The site on the Synechococcus sp. ribonuclease P protein component posed a problem of mixed charge. Its strands presented lysine and arginine among leucines, while a helix presented glutamate and aspartate beside another arginine, and proline-containing loops completed the surface. An antibody Fv had to suit both kinds of charge and replace the hydrogen bonds to water that polar groups give up on burial.

Target sequence: MALPRCHRLRQRDRFPALYRGGRKLSTPSLLLRWLPQAEIESVNESRFAIVISLKVHKRAVRRNRLRRRLQAALLRLRDRLRPGFDGLLTVKPGLDLDTSTSQFLQELEDLLTRAEIIHGRQ

Starting Fv: VH: EVQLVQSGAEVKKPGESLKISCKGSGYNFTRHDIGWVRQMPGKGLEWMGYILPLTGGSRYSEKFKVQVTISADKSISTAYLQWSSLKASDTAMYYCARDGETEGGYNVLDVWGQGTLVTVSS VL: DIVMTQTPLSLSVTPGQPASISCRSSQSLVFDDGTNLLHWYLQKPGQSPQLLIYEASNRFSGVPDRFSGSGSGTDFTLKISRVEAEDVGVYYCMQQYSVPPTFGQGTKVEIK

Predicted complex (target, then binder):
Amino acid sequence: MALPRCHRLRQRDRFPALYRGGRKLSTPSLLLRWLPQAEIESVNESRFAIVISLKVHKRAVRRNRLRRRLQAALLRLRDRLRPGFDGLLTVKPGLDLDTSTSQFLQELEDLLTRAEIIHGRQ
Amino acid sequence: EVQLVQSGAEVKKPGESLKISCKGSGYNFTRHDIGWVRQMPGKGLEWMGYILPLTGGSRYSEKFKVQVTISADKSISTAYLQWSSLKASDTAMYYCARDGETEGGYNVLDVWGQGTLVTVSS
Amino acid sequence: DIVMTQTPLSLSVTPGQPASISCRSSQSLVFDDGTNLLHWYLQKPGQSPQLLIYEASNRFSGVPDRFSGSGSGTDFTLKISRVEAEDVGVYYCMQQYSVPPTFGQGTKVEIK
């Protein structure tokens, strides 16, 4: 399923900041870039964009299947998300194209815990 | 102070099972993946797979996917490599290595165990 | 899988002389921020591998400054400015750009 609007990073001016100066953490299949949200005086839900390049797969239908699985994994962690971050999740080349939502969840939970973007288990 | 200590050398016969261990100390065991690397006698290094100690997720290179099981017990800071039925071709040195974080947020196998020699012969 | 090719496979060096090892990957190892995800290891006789250079050019903690790494994309070089007896062993390049990580075949460095 697609991310709810409150969790979608749609602000085009945030992408250059995240690529240029975002903090980074990696697992074997994923790279996370993140920063505190620019809205200092208000705290919104953390927002994410998912990046899957042609280096992962040339066919859009395959990239979109991976995107939807990663979105579903992120939604399973929704209640544990700390607010106030903007993040880019990049799928790295060499990923097994049959990676399931459950496999993404295991790696994403590890990654977001290391980044301190999620709480421990509820 | 960061150390990975592996279980001792093993001499086994074909068809026997084996589980070797890798204990981490001096760091938070769940904050880093553990990879396993094989070195056949007189040969180079081959990455086998990894374990995410926090979640128990594992991934394998295609070559080793059905040959071994990688697991961890985070309560005792230990990762495992296991065969259900050894073959003579499994004779090799086996290393565990910690997947450390670079300043740039990428990964590198920075701390290695001392190795476990497994000898499989009739 | 990304194939890593080292040359030479064997190197015999007079003590105090320089040594150079080449590593070539079948694909670019440059990630989207310009970082080369290529590492160098030394395995001394009877020991486990030890990290020397990470991300193509950064010396790991405790590694002498006679070791340097360079290169980008698909072509990488490890240099030892003056080889010492303790530098004997097998040198490996390794990529962590994509899964699975892969190693070069190794370059055995000996003192002649």

All structures and outcomes described here were model predictions, and none was tested by experiment. Residues were numbered sequentially along each chain, not by an antibody convention, and binder residues were labelled heavy or light. Each trial was compared with the parent, the best design up to that point.

## Trial 1: heavy p.Tyr106Ile

Introducing heavy p.Tyr106Ile was predicted to lower binding sharply. In the parent, this CDR-H3 tyrosine only grazed target Lys24, Ser26, Leu31 and Arg33. The variant could not be placed reliably on the target, so its contacts were unknown. The flat ring may have filled space or supported the loop in a way that a shorter, β-branched side chain could not. Tyrosine was retained.

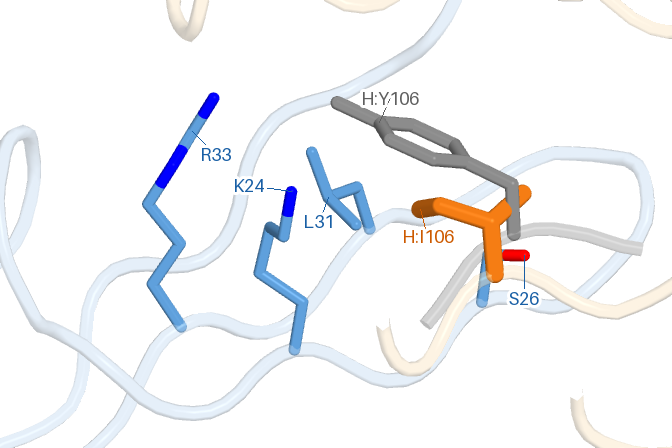
Heavy p.Tyr106Ile with target Lys24, Ser26, Leu31 and Arg33, showing the old side chain in gray, the new one in orange and target residues in blue. Only one of the repeated predictions is pictured each time, with dashes for its possible hydrogen bonds; the text counts only contacts that most of the models share.

## Trial 2: light p.Asp32Trp

When the binder underwent light p.Asp32Trp, its complex was predicted to form far less readily. The CDR-L1 aspartate had made a salt bridge with target Arg33, whereas the tryptophan variant had no dependable binding geometry. Exchanging a small anion for a large neutral ring probably deprived the basic strand surface of a charge partner. The substitution was discarded.

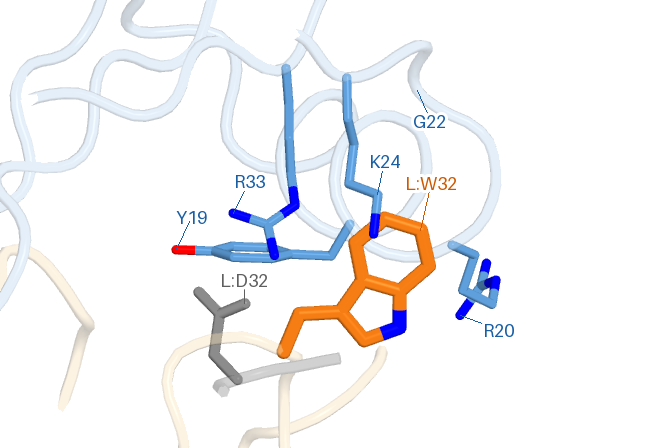
Light p.Asp32Trp with target Tyr19, Arg20, Gly22, Lys24 and Arg33.

## Trial 3: heavy p.Pro53Val

Judged against the parent, heavy p.Pro53Val conferred greatly improved predicted binding. Neither residue at this CDR-H2 position made a persistent target contact. Elsewhere, the backbone of light Val30 gained a hydrogen bond to target Lys55, and that of heavy Arg31 lost one to target Arg114.

This exchange did not explain so large a gain. Proline restricts the backbone, so replacing it may have let the flanking heavy Leu52 and Leu54 settle better against the target helix. The variant became the parent.

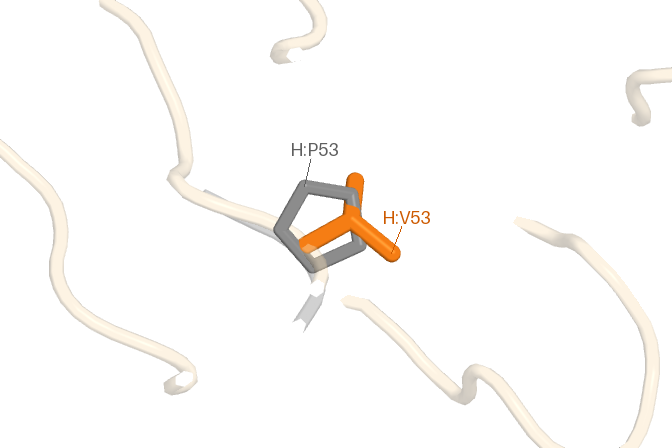
Heavy p.Pro53Val, with no target residue near enough to be drawn.

## Trial 4: heavy p.Gly104Ser

Applied to the new parent, heavy p.Gly104Ser disfavored binding in the model. The CDR-H3 glycine had brushed target Lys24; serine brushed both Lys24 and Leu31, and the binder shifted on the target.

Heavy Tyr50 lost its packing against target Pro28 and its hydrogen bond to target Glu107. Heavy Arg31 gained a salt bridge with target Asp110, heavy Asp33 exchanged its closeness to that aspartate for contact with target Pro28, and heavy Leu54 met target Gln106. These gains apparently did not repay the disturbance, and glycine was kept.

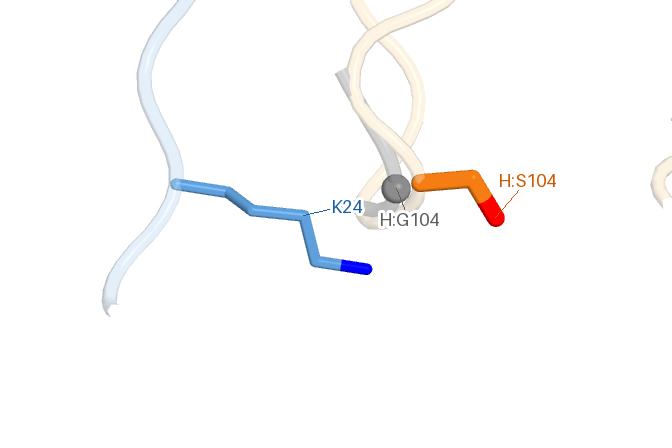
Heavy p.Gly104Ser with target Lys24, the old binder superimposed on the new pose.

## Trial 5: heavy p.Gly104Tyr

In the heavy p.Gly104Tyr mutant, predicted binding was greatly diminished. Despite its size, tyrosine made only the same glancing contact with target Lys24. Hydrogen bonds were lost between heavy Arg59 and target Ser29, and between the light Val30 backbone and target Lys55. Since both a small and a large side chain had fared worse, the loop probably relied on the conformational freedom of glycine. The parent stood.

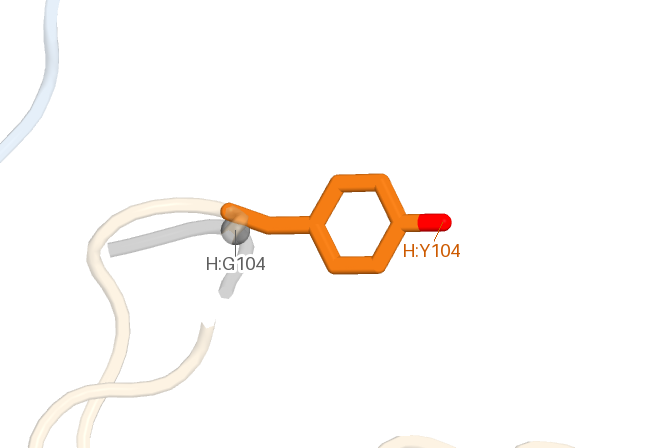
Heavy p.Gly104Tyr, with no target residue within drawing range.

## Trial 6: heavy p.Gly105Leu

Introducing heavy p.Gly105Leu lowered computed binding severely. This CDR-H3 glycine had used its backbone to hydrogen-bond with target Ser26, including a direct pairing of the two main chains. With leucine, no trustworthy arrangement of the complex emerged. Main-chain pairing demands a close, well-aligned approach, which a bulky side chain plausibly obstructed. Leucine was not carried forward.

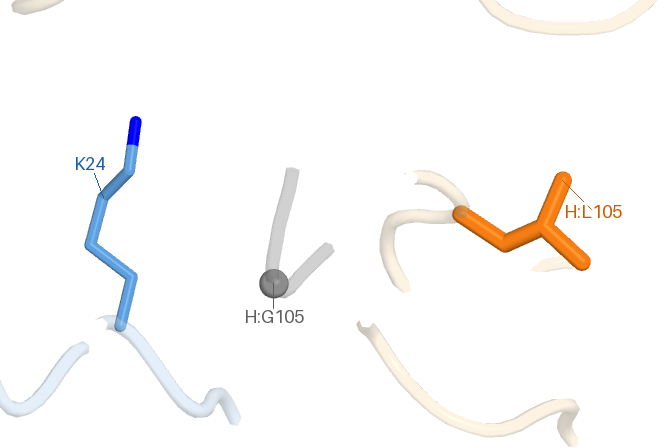
Heavy p.Gly105Leu with target Lys24, the variant superimposed on the earlier design's pose.

## Trial 7: heavy p.Asp33Ser

With heavy p.Asp33Ser, the complex was expected to form more readily. The CDR-H1 aspartate had sat close to target Asp110, bringing two negative charges together. Serine made no lasting target contact, which suggested that the benefit came from relieving repulsion.

Heavy Thr55 also gained a hydrogen bond to the target Gln106 backbone, while light Phe31 and Ser98 came to rest against target Pro93 and Gly94, respectively. Hydrogen bonds from heavy Tyr50 to target Glu107 and from light Val30 to target Lys55 were lost. The variant became the parent.

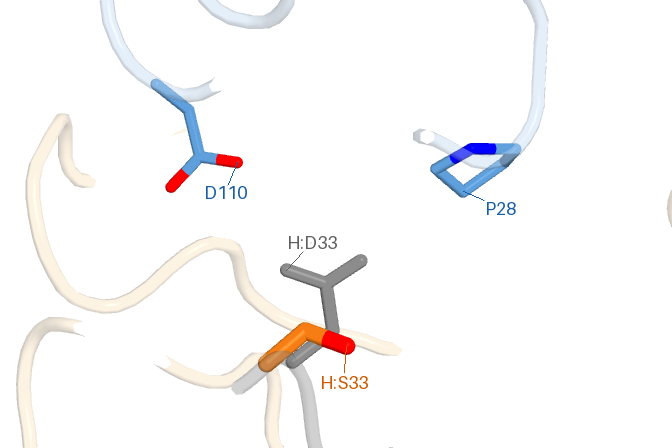
Heavy p.Asp33Ser with target Pro28 and Asp110.

## Trial 8: heavy p.Gly104Ser

Judged against the parent that now carried heavy Ser33, heavy p.Gly104Ser conferred diminished predicted binding. Serine, like glycine, only skimmed target Lys24, and heavy Tyr50 recovered its hydrogen bond to target Glu107. The contacts did not account for the decline, but its recurrence in a second background supported a conformational need for glycine. The substitution was again dropped.

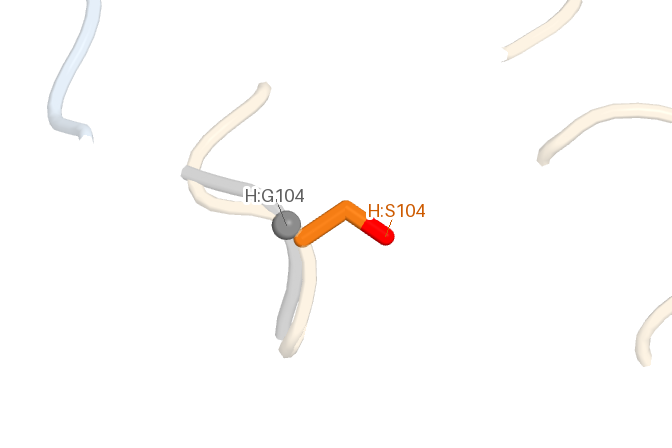
Heavy p.Gly104Ser, with no target residue close enough to appear.

## Trial 9: heavy p.Asn107Gln

Applied to the parent, heavy p.Asn107Gln was roughly binding-neutral in the model. The CDR-H3 asparagine had lain against target Ser26 and hydrogen-bonded to its backbone. Glutamine, whose amide reaches one methylene farther, leaned on target Thr27 instead. The new contact may have offset the old ones, and the parent was kept.

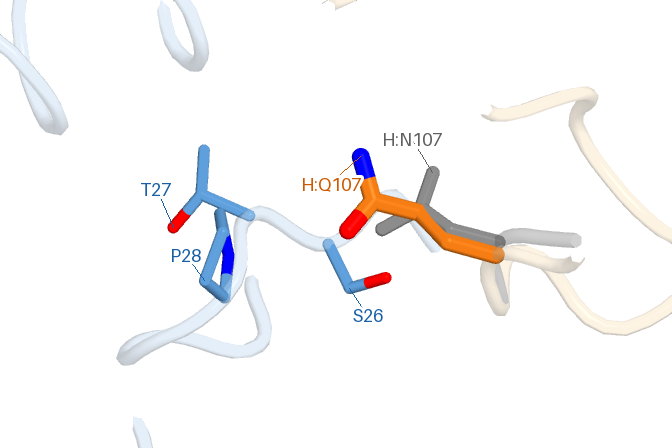
Heavy p.Asn107Gln with target Ser26, Thr27 and Pro28.

## Trial 10: heavy p.Gly56Leu

In the heavy p.Gly56Leu mutant, predicted binding was essentially preserved. The CDR-H2 glycine had made marginal contact with target Gln106, and leucine found no consistent partner. The added bulk probably lay outside the interface. The parent was unchanged.

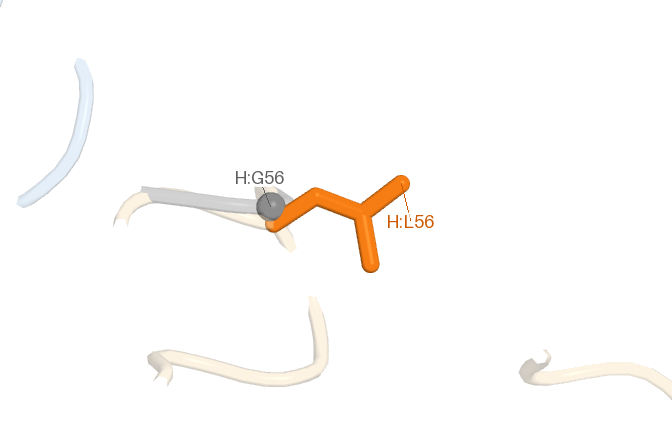
Heavy p.Gly56Leu, with no target residue near enough to show.

## Trial 11: heavy p.Thr55Asp

Introducing heavy p.Thr55Asp was predicted to lower binding greatly. The CDR-H2 threonine had hydrogen-bonded to the target Gln106 backbone and fitted against target Gln106, Glu109 and Asp110. Aspartate kept only the packing with Gln106 and brought its negative charge near Glu109.

Elsewhere, heavy Tyr50 regained its bond to target Glu107 and heavy Arg59 met target Gln103, while light Phe31 left target Pro93. The likeliest cause of the decline was repulsion from the acidic helix together with the loss of threonine's hydrogen bond, which a carboxylate cannot donate. Threonine stayed.

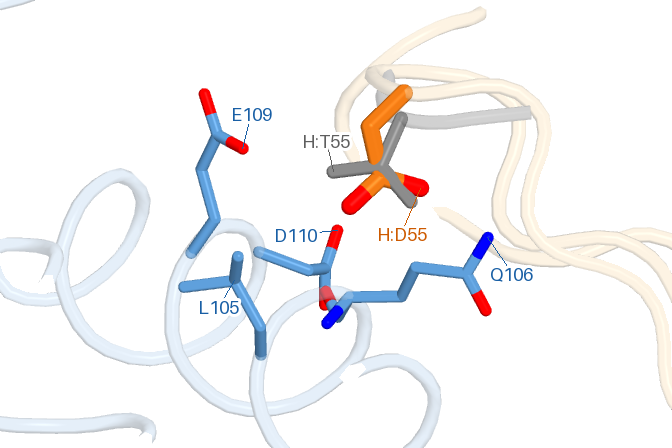
Heavy p.Thr55Asp with target Leu105, Gln106, Glu109 and Asp110.

## Trial 12: heavy p.Gly56Ser

When the binder underwent heavy p.Gly56Ser, the modelled complex formed about as readily as before. Serine kept the faint contact that glycine had made with target Gln106. Together with the leucine result, this suggested a tolerant position at the rim of the interface. Serine was not adopted.

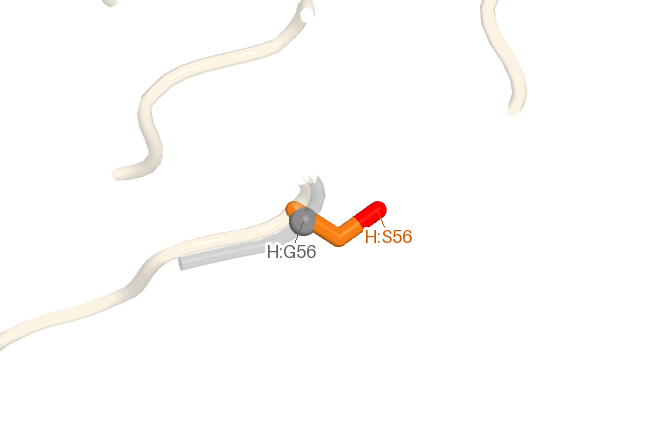
Heavy p.Gly56Ser with target Gln106.

## Trial 13: light p.Pro100Tyr

Judged against the parent, light p.Pro100Tyr conferred improved predicted binding. The CDR-L3 proline had no regular contact with the target, whereas tyrosine lay against target Asp96 and hydrogen-bonded to it. Its long ring and terminal hydroxyl donor seemed well suited to reaching this acidic loop residue.

Heavy Arg59 gained a salt bridge with the same aspartate, and heavy Tyr50 recovered its bond to target Glu107. Light Phe31 traded contact with target Pro93 for Thr90, and light Ser98 left target Gly94. The variant became the parent.

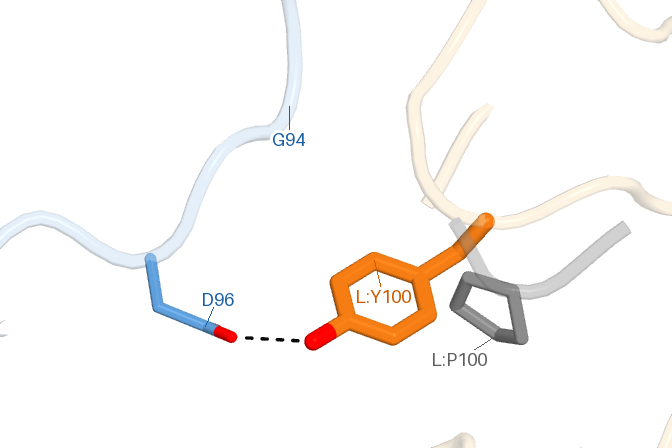
Light p.Pro100Tyr with target Gly94 and Asp96.

## Trial 14: heavy p.Thr30His

Applied to that parent, heavy p.Thr30His was predicted to be about binding-neutral. At this CDR-H1 position, threonine and histidine both only just reached target Asp110, so the imidazole apparently found no useful pairing with the carboxylate. Threonine was retained.

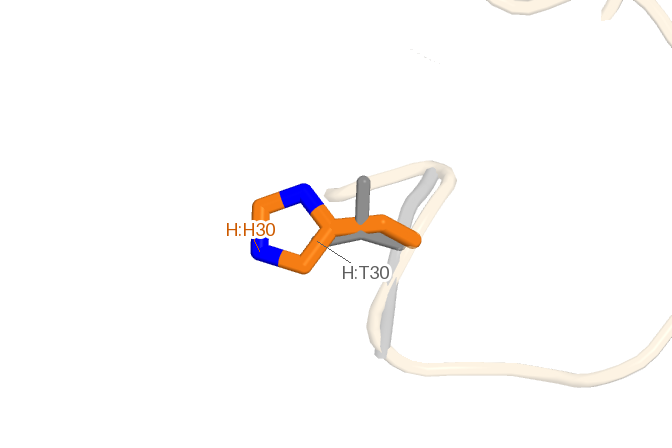
Heavy p.Thr30His with target Asp110.

## The resulting design and the target's preferences

The best design combined heavy p.Asp33Ser/p.Pro53Val with light p.Pro100Tyr. It was predicted to bind far better than the starting Fv, and its interface was modelled with confidence.

Final Fv: VH: EVQLVQSGAEVKKPGESLKISCKGSGYNFTRHSIGWVRQMPGKGLEWMGYILVLTGGSRYSEKFKVQVTISADKSISTAYLQWSSLKASDTAMYYCARDGETEGGYNVLDVWGQGTLVTVSS VL: DIVMTQTPLSLSVTPGQPASISCRSSQSLVFDDGTNLLHWYLQKPGQSPQLLIYEASNRFSGVPDRFSGSGSGTDFTLKISRVEAEDVGVYYCMQQYSVYPTFGQGTKVEIK

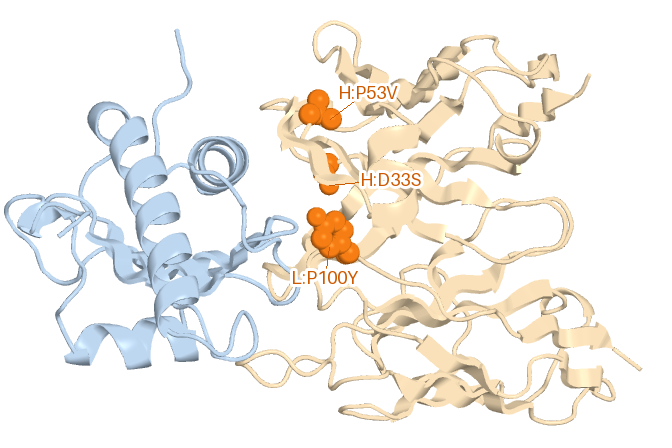
The whole final complex, with the target in pale blue, the binder in pale orange and the side chains that differ from the start as orange spheres.

On the target's basic strands, the predictions favored acidic partners and a close backbone fit. Light Asp32 and Asp33 paired with target Arg33 and Lys24, respectively, the rings of light Phe31 and heavy Tyr106 covered target Leu31, and heavy Gly105 and Asn107 hydrogen-bonded to target Ser26.

Along the acidic helix, they favored mostly neutral side chains: heavy Leu52 and Leu54 for packing, valine rather than proline between them, heavy Tyr50 and Thr55 for hydrogen bonds, and serine at heavy position 33. Salt bridges joined heavy Arg59 to target Asp96 and Glu107, and heavy Glu101 to target Arg114. At the target loops, light Tyr97 and Val99 supplied packing, and light Tyr100 supplied a hydrogen bond to target Asp96.

The predictions argued against aspartate at heavy positions 33 and 55, side chains on heavy Gly104 or Gly105, and giving up the ring of heavy Tyr106 or the charge of light Asp32, although several of these lessons rested on a single substitution. Heavy positions 30, 56 and 107 tolerated the replacements tried, with no clear gain in predicted binding.